Interviewer: The target is a bacterial methionine--tRNA ligase, and the site is a patch of strands and loops. The binder is an antibody Fv, numbered sequentially along each chain.

Target: MKEEISINDFAKIDIRIGTILAAEHVPETDKLIKCTVDLGEEEPRTIVSGIAHLRDPEDLVGKQVPYIANLAPRTIKGIESNGMLLAVGDSDAFALLHPDNDVPSGTAGK

Starting binder: VH: QVQLVQSGAEVKKPGASVKVSCKGSGYTFTDYFMHWVRQAPGQRLEWIGEIDPEKGEAKYNQKFKGRVTLTVDISASTAYMELSSLRSEDTAVYYCAREAKSDALDIWGQGTLVTVSS VL: DVVMTQSPLSLPVTPGEPASISCRSSQSLWSSQLGRSLNWYLQKPGQSPQLLIYGVSSRASGVPDRFSGSGSGTDFTLKISRVEAEDVGVYYCMQDLDDPYTFGQGTKVEIK

The predicted pose of the binder on its target:
Amino acid sequence: MKEEISINDFAKIDIRIGTILAAEHVPETDKLIKCTVDLGEEEPRTIVSGIAHLRDPEDLVGKQVPYIANLAPRTIKGIESNGMLLAVGDSDAFALLHPDNDVPSGTAGK
Amino acid sequence: QVQLVQSGAEVKKPGASVKVSCKGSGYTFTDYFMHWVRQAPGQRLEWIGEIDPEKGEAKYNQKFKGRVTLTVDISASTAYMELSSLRSEDTAVYYCAREAKSDALDIWGQGTLVTVSS
Amino acid sequence: DVVMTQSPLSLPVTPGEPASISCRSSQSLWSSQLGRSLNWYLQKPGQSPQLLIYGVSSRASGVPDRFSGSGSGTDFTLKISRVEAEDVGVYYCMQDLDDPYTFGQGTKVEIK
């Protein structure tokens, strides 16, 4: 169990529902998928996820999943990734999370 | 055949600098990140940093930031690591290593012994 | 920094017998951003390290199938199903999830 946090600590994390508009394998990598994600902003974002061994890119397109939207950008294999997929489990019991009904892209998690 | 060939052993005094070269052959040099790793006698491997040879952008282990500089010469297919303000604790074998598509370090140079003695 | 802890640190083996090396990390080596970030290297006497296993369980090119990796979260294992004389050396686990990348202490495998 991680240490206890306050509600103020939790409030620092900006969780948004993103719609995956496009997804493709990152060339010359085994595990990376590059997603184009609508987070309700003026332009979609590029977000890289290391889940190619768990999901095919074509199966991601159109799905809504939560993202950590305010994670500092990270360059991964020359691609600037702006945000991080929020999922459950690891390679043994991995699952994506989805809203139980469609919501507008960018809808906040609280 | 993919190879990384490093420059020869160096003996330095404390306070000096050393520049180790690593020439890649048998592959497209700019397609793969280059890493530097050292191993002091009887110690574990220690990551120094990495460089994107295409962009010339480097990332450093903060332990070495301010003393290490990673550079490349694309036309020579050669990476360089320069370590300044040498101390006796910097005595180690220094390796270059190529980052594979798997992100693991799949090809290693033969190592360069750097000895720092007062 | 992510601390990588190997056990045992010394592993005398009889040729033909199995061997098992444990590696533990101070934090999970999986993220949705970077995937599985645990690798194994062998440094034979007088040689540079060579890659054995990447991404926890994938064998590098040319590595015999007697080598296998497993694990998840913070606990990982390298197994050699039948040790051969050429397998002697120091085995290192490495994480490449979080900066700086870090190695375990090494496990020296030798023939007894």

How should we read the variants?

Designer: Every structure and binding effect here is computed rather than measured. Each variant is compared with the parent sequence, the best design so far.

Interviewer: Heavy D103, in CDR-H3, forms salt bridges with target K31 and K77. What does D103L do?

Designer: Predicted affinity increases greatly, and this becomes the parent sequence. Leucine lies against both lysines, and heavy K55 gains a hydrogen bond to the target G78 backbone. Lysine has a long hydrocarbon stem, and covering it may pay better than stripping water from an aspartate to pair charges.

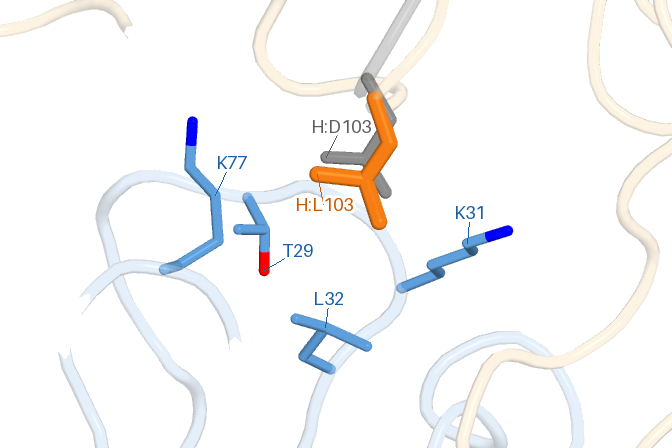
Heavy D103L, with the old side chain gray, the new one orange, and target T29, K31, L32 and K77 blue. Dashes in these pictures mark polar contacts in a single prediction; the description keeps to bonds found in a majority of the models.

Interviewer: Heavy E99 also pairs with target K77. What about E99G?

Designer: It is predicted to be very harmful, and no reliable binding arrangement emerges. Glycine removes the lysine's remaining salt-bridge partner and may also loosen the loop.

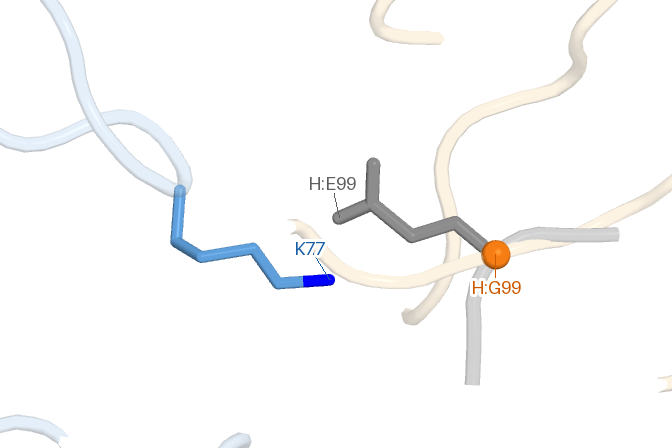
Heavy E99G laid onto the earlier pose, with target K77.

Interviewer: Light Q33, in CDR-L1, bonds backbone to backbone with target G50, hydrogen-bonds to R74 and rests on I76 and M84. How does Q33V fare?

Designer: Predicted affinity decreases sharply, leaving the pose uncertain. Valine is short and branched near the backbone, so it probably cannot reproduce glutamine's reach or polar tip.

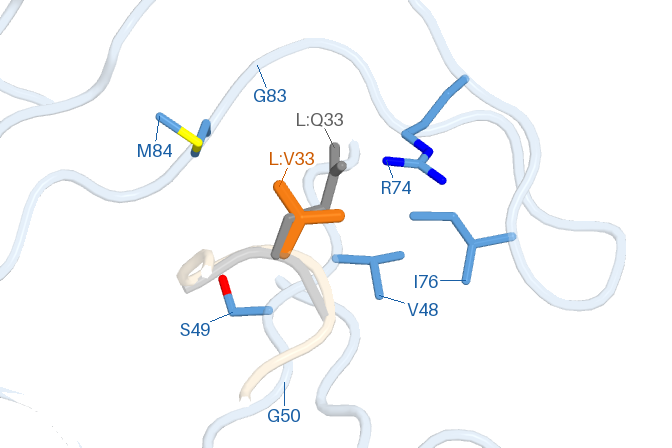
Light Q33V among target residues including G50, R74, I76 and M84.

Interviewer: Light G35 only grazes target K31 and G50. What happens with G35L?

Designer: The mutation is predicted to be strongly harmful, with no dependable complex to inspect. The loop may need glycine's small size or unusual backbone angles.

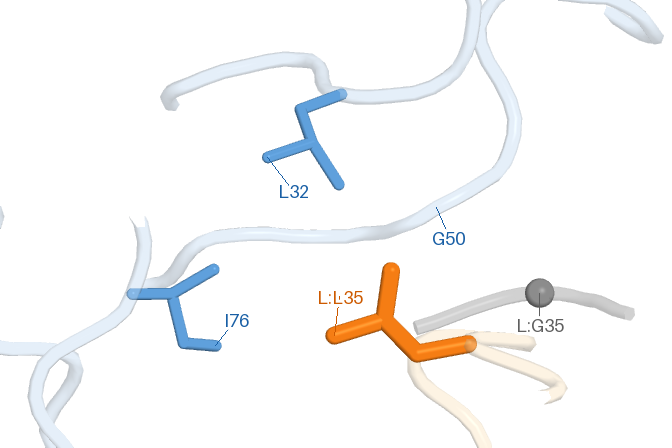
Light G35L with target L32, G50 and I76.

Interviewer: Heavy D31, in CDR-H1, has no consistent target contact in the parent sequence. And D31K?

Designer: That is predicted to be helpful and is carried forward. The lysine just brushes target E28, while heavy K101 gains a salt bridge to that glutamate. Reversing the charge probably makes this region more welcoming to the acidic target loop.

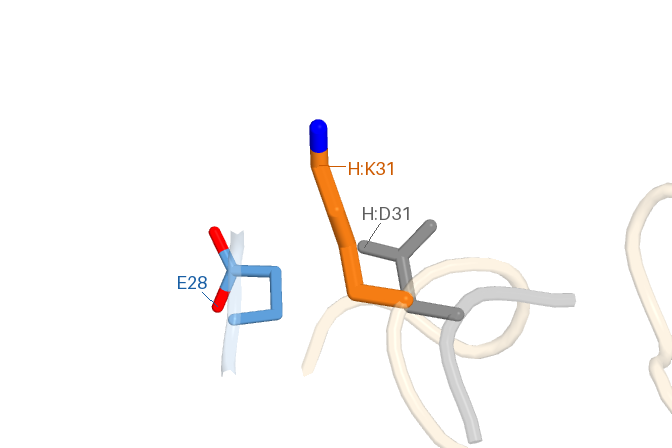
Heavy D31K with target E28.

Interviewer: On this new parent sequence, light G35 still skims target K31 and G50. What does G35L do here?

Designer: Predicted affinity decreases. Leucine meets target K31, but the binder shifts. Light D98 gains a salt bridge to target R74, while heavy L103 leaves target K31 and heavy K55 loses its bond to target G78. Both results suggest that leucine here disturbs the fit.

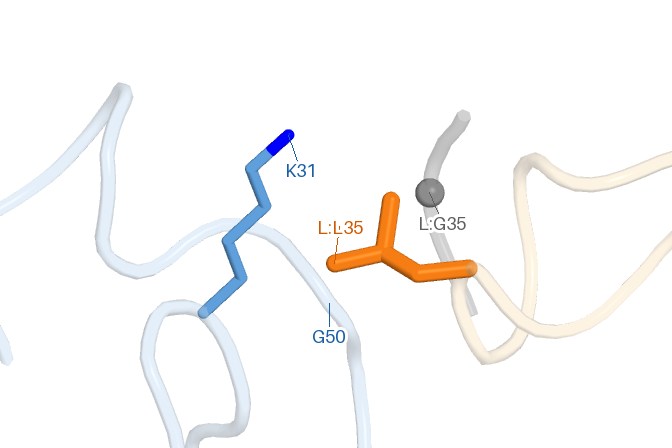
Light G35L with target K31 and G50.

Interviewer: Light L34 sits against target I76, and its backbone bonds to target K31. What about L34Q?

Designer: It is predicted to be harmful. Glutamine keeps the backbone bond and adds a hydrogen bond to target R74, but gives up I76. Polar contacts come and go elsewhere, and the gains apparently cannot replace the hydrophobic packing.

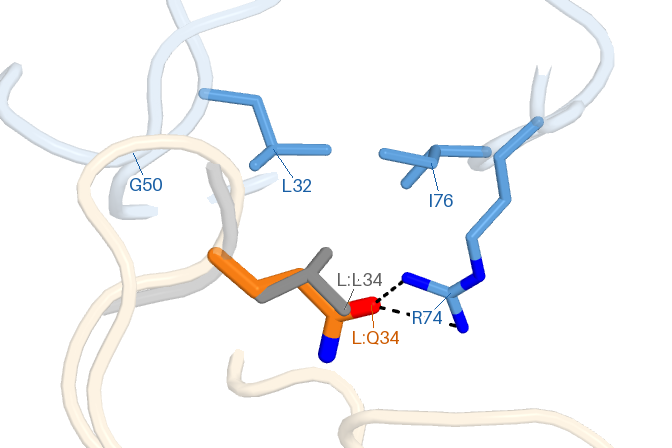
Light L34Q with target L32, G50, R74 and I76.

Interviewer: Light W30 lies against target D90 and F94. How does W30R compare?

Designer: Predicted affinity decreases steeply. Arginine finds no lasting partner, not even target D90, and heavy L103 loses target K31. This patch seems to need a broad aromatic face more than an opposite charge.

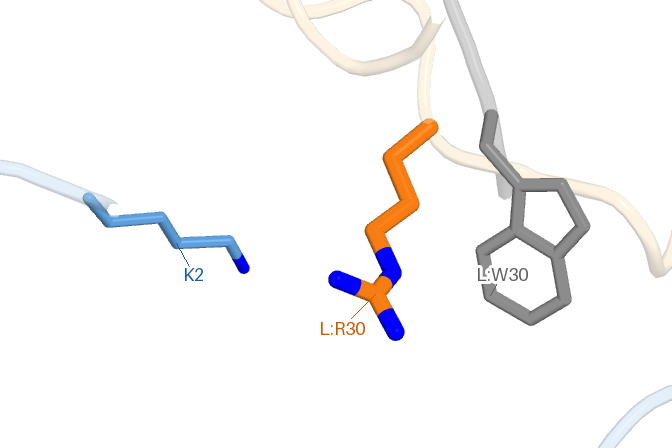
Light W30R, with the old binder laid onto the new pose and target K2 drawn.

Interviewer: Heavy S102 makes only glancing contact with target D30 and K31. What does S102L bring?

Designer: A large decrease in predicted affinity, and no trustworthy pose. Leucine may crowd the target loop or distort CDR-H3. Sparse contact need not mean spare room.

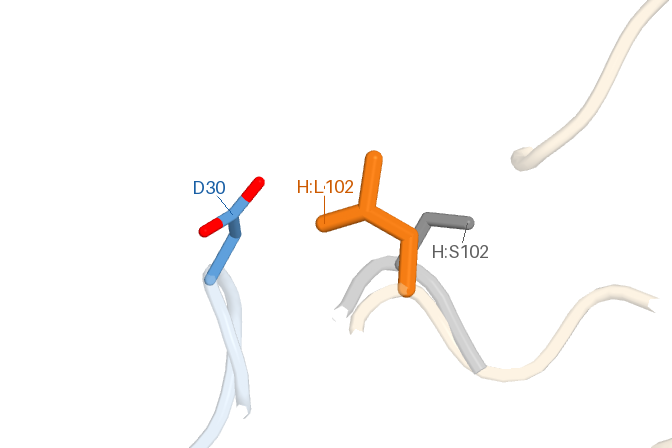
Heavy S102L with target D30.

Interviewer: Light S32 hydrogen-bonds to the backbones of target G50 and L85, and nestles against L85. And S32R?

Designer: That mutation is predicted to be harmful. Arginine trades those contacts for a bond to the target G89 backbone, and light W30 comes away from target D90. It is probably too long for serine's niche.

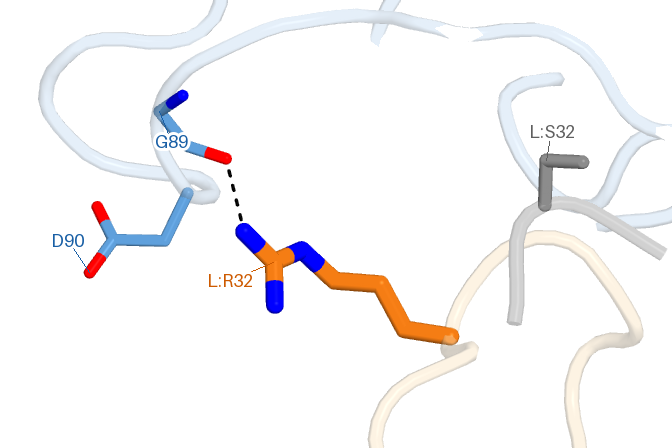
Light S32R, with the old binder laid onto the new pose and target G89 and D90 drawn.

Interviewer: Consider heavy K31R + light R36K + light D99E. Heavy K31 brushes target E28, and light D99 brushes target R74. Light R36 bonds through its backbone to target K31, and both touches and hydrogen-bonds to target S91.

Designer: Predicted affinity increases, so all three enter the parent sequence. Heavy R31 and light E99 remain peripheral, and light K36 loses only the S91 hydrogen bond. Heavy K59 gains a bond to the target T75 backbone, which may contribute, but no single mutation can take the credit.

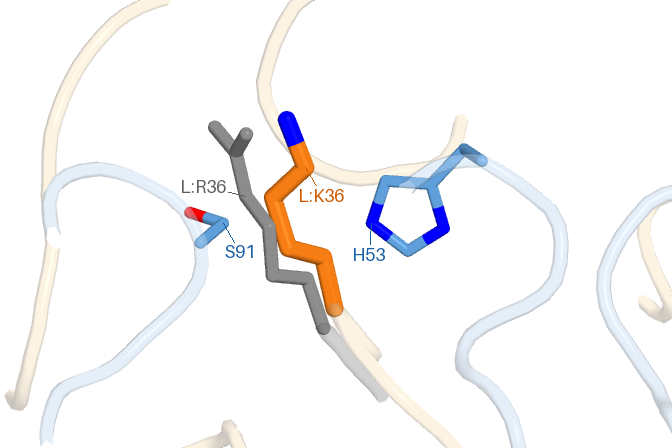
Light R36K with target H53 and S91.

Interviewer: What about heavy F33D + E99W + L103A? F33 rests on target K77, E99 pairs with it, and L103 covers target K31.

Designer: Together they are predicted to be very harmful, and the complex cannot be placed with confidence. Support for both target lysines is probably dismantled, though the individual effects cannot be separated.

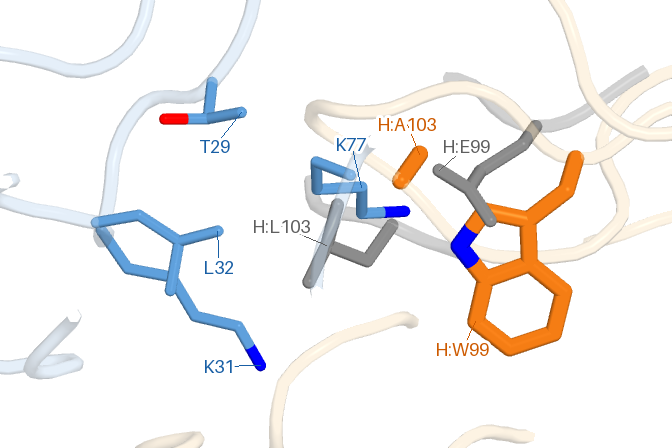
Heavy L103A + E99W with target T29, K31, L32 and K77.

Interviewer: Light Q33 still contacts target G50, R74, I76 and M84. What does Q33Y do?

Designer: Predicted affinity decreases greatly. Tyrosine keeps the G50 bond and M84 contact, but loses I76 and leans on R74 without hydrogen-bonding. Taken with valine, this suggests a need for a slender side chain with a polar end.

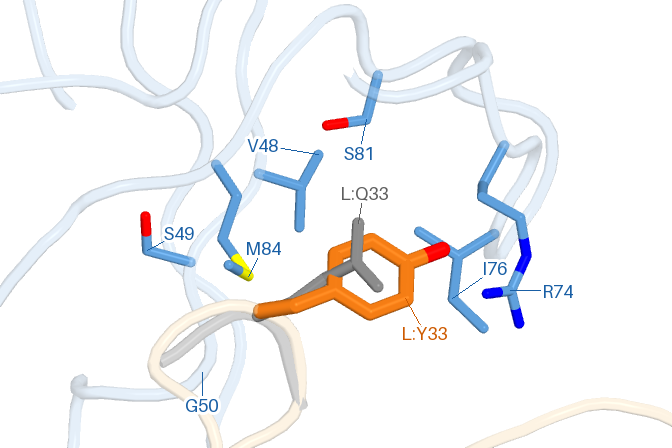
Light Q33Y among target residues including G50, R74, I76 and M84.

Interviewer: How about heavy D52N + light W30F + light S32T? D52 grazes target G78, W30 covers target D90 and F94, and S32 bonds to target G50 and L85.

Designer: The set is predicted to be harmless but no real gain, so the parent sequence stays. Phenylalanine keeps tryptophan's contacts and adds target L54, while threonine preserves serine's. Heavy N52 has no steady partner, and heavy K55 loses its bond to target G78. Conserving the ring and hydroxyl probably preserves the fit.

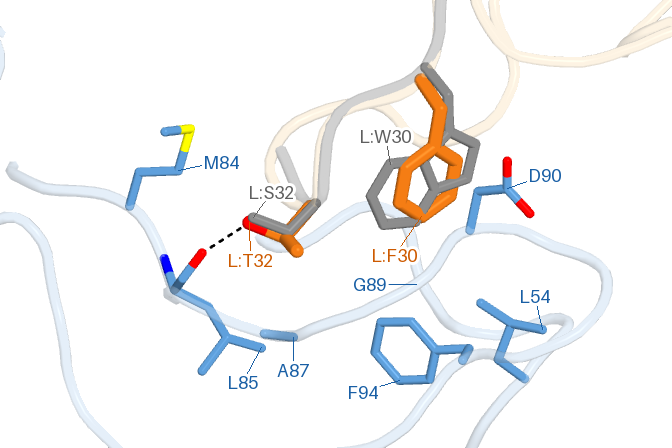
Light S32T + W30F with target residues including L54, L85, D90 and F94.

Interviewer: Heavy L103 now rests on target K31. What happens on reverting it with L103D?

Designer: The reversal is predicted to be strongly harmful. Salt bridges to target K31 and K77 return, as does a bond from the heavy A100 backbone to K77. Again, nonpolar cover seems worth more here than charge pairing.

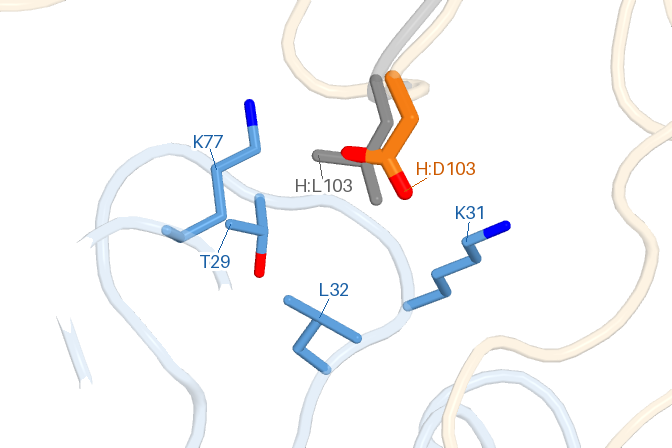
Heavy L103D with target T29, K31, L32 and K77.

Interviewer: Which design is best overall?

Designer: The one carrying heavy D31R + heavy D103L + light R36K + light D99E. Its predicted affinity is far above the start's, and its interface is modelled with confidence.

Its sequence: VH: QVQLVQSGAEVKKPGASVKVSCKGSGYTFTRYFMHWVRQAPGQRLEWIGEIDPEKGEAKYNQKFKGRVTLTVDISASTAYMELSSLRSEDTAVYYCAREAKSLALDIWGQGTLVTVSS VL: DVVMTQSPLSLPVTPGEPASISCRSSQSLWSSQLGKSLNWYLQKPGQSPQLLIYGVSSRASGVPDRFSGSGSGTDFTLKISRVEAEDVGVYYCMQDLDEPYTFGQGTKVEIK

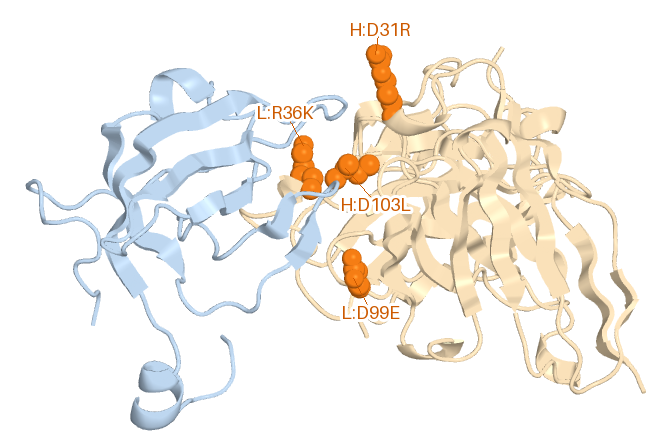
The whole final complex, with the target pale blue, the binder pale orange, and side chains that differ from the start as orange spheres.

Interviewer: What does this target want from a binder?

Designer: On the heavy chain, the predictions favor leucine at 103 against target K31, glutamate at 99 paired with target K77, and a positive residue at 31 near target E28. Heavy F33 and K101 add contacts to target K77 and E28, respectively.

On the light chain, they favor an aromatic ring at 30 against target F94, a small hydroxyl side chain at 32 by target L85, and glutamine at 33 and leucine at 34 around target I76. The backbone of this loop holds target G50 and K31.

They disfavor bulk at light 35 and heavy 102, arginine at light 30 or 32, and trading the hydrophobic packing at heavy 103 or light 34 for extra polar bonds.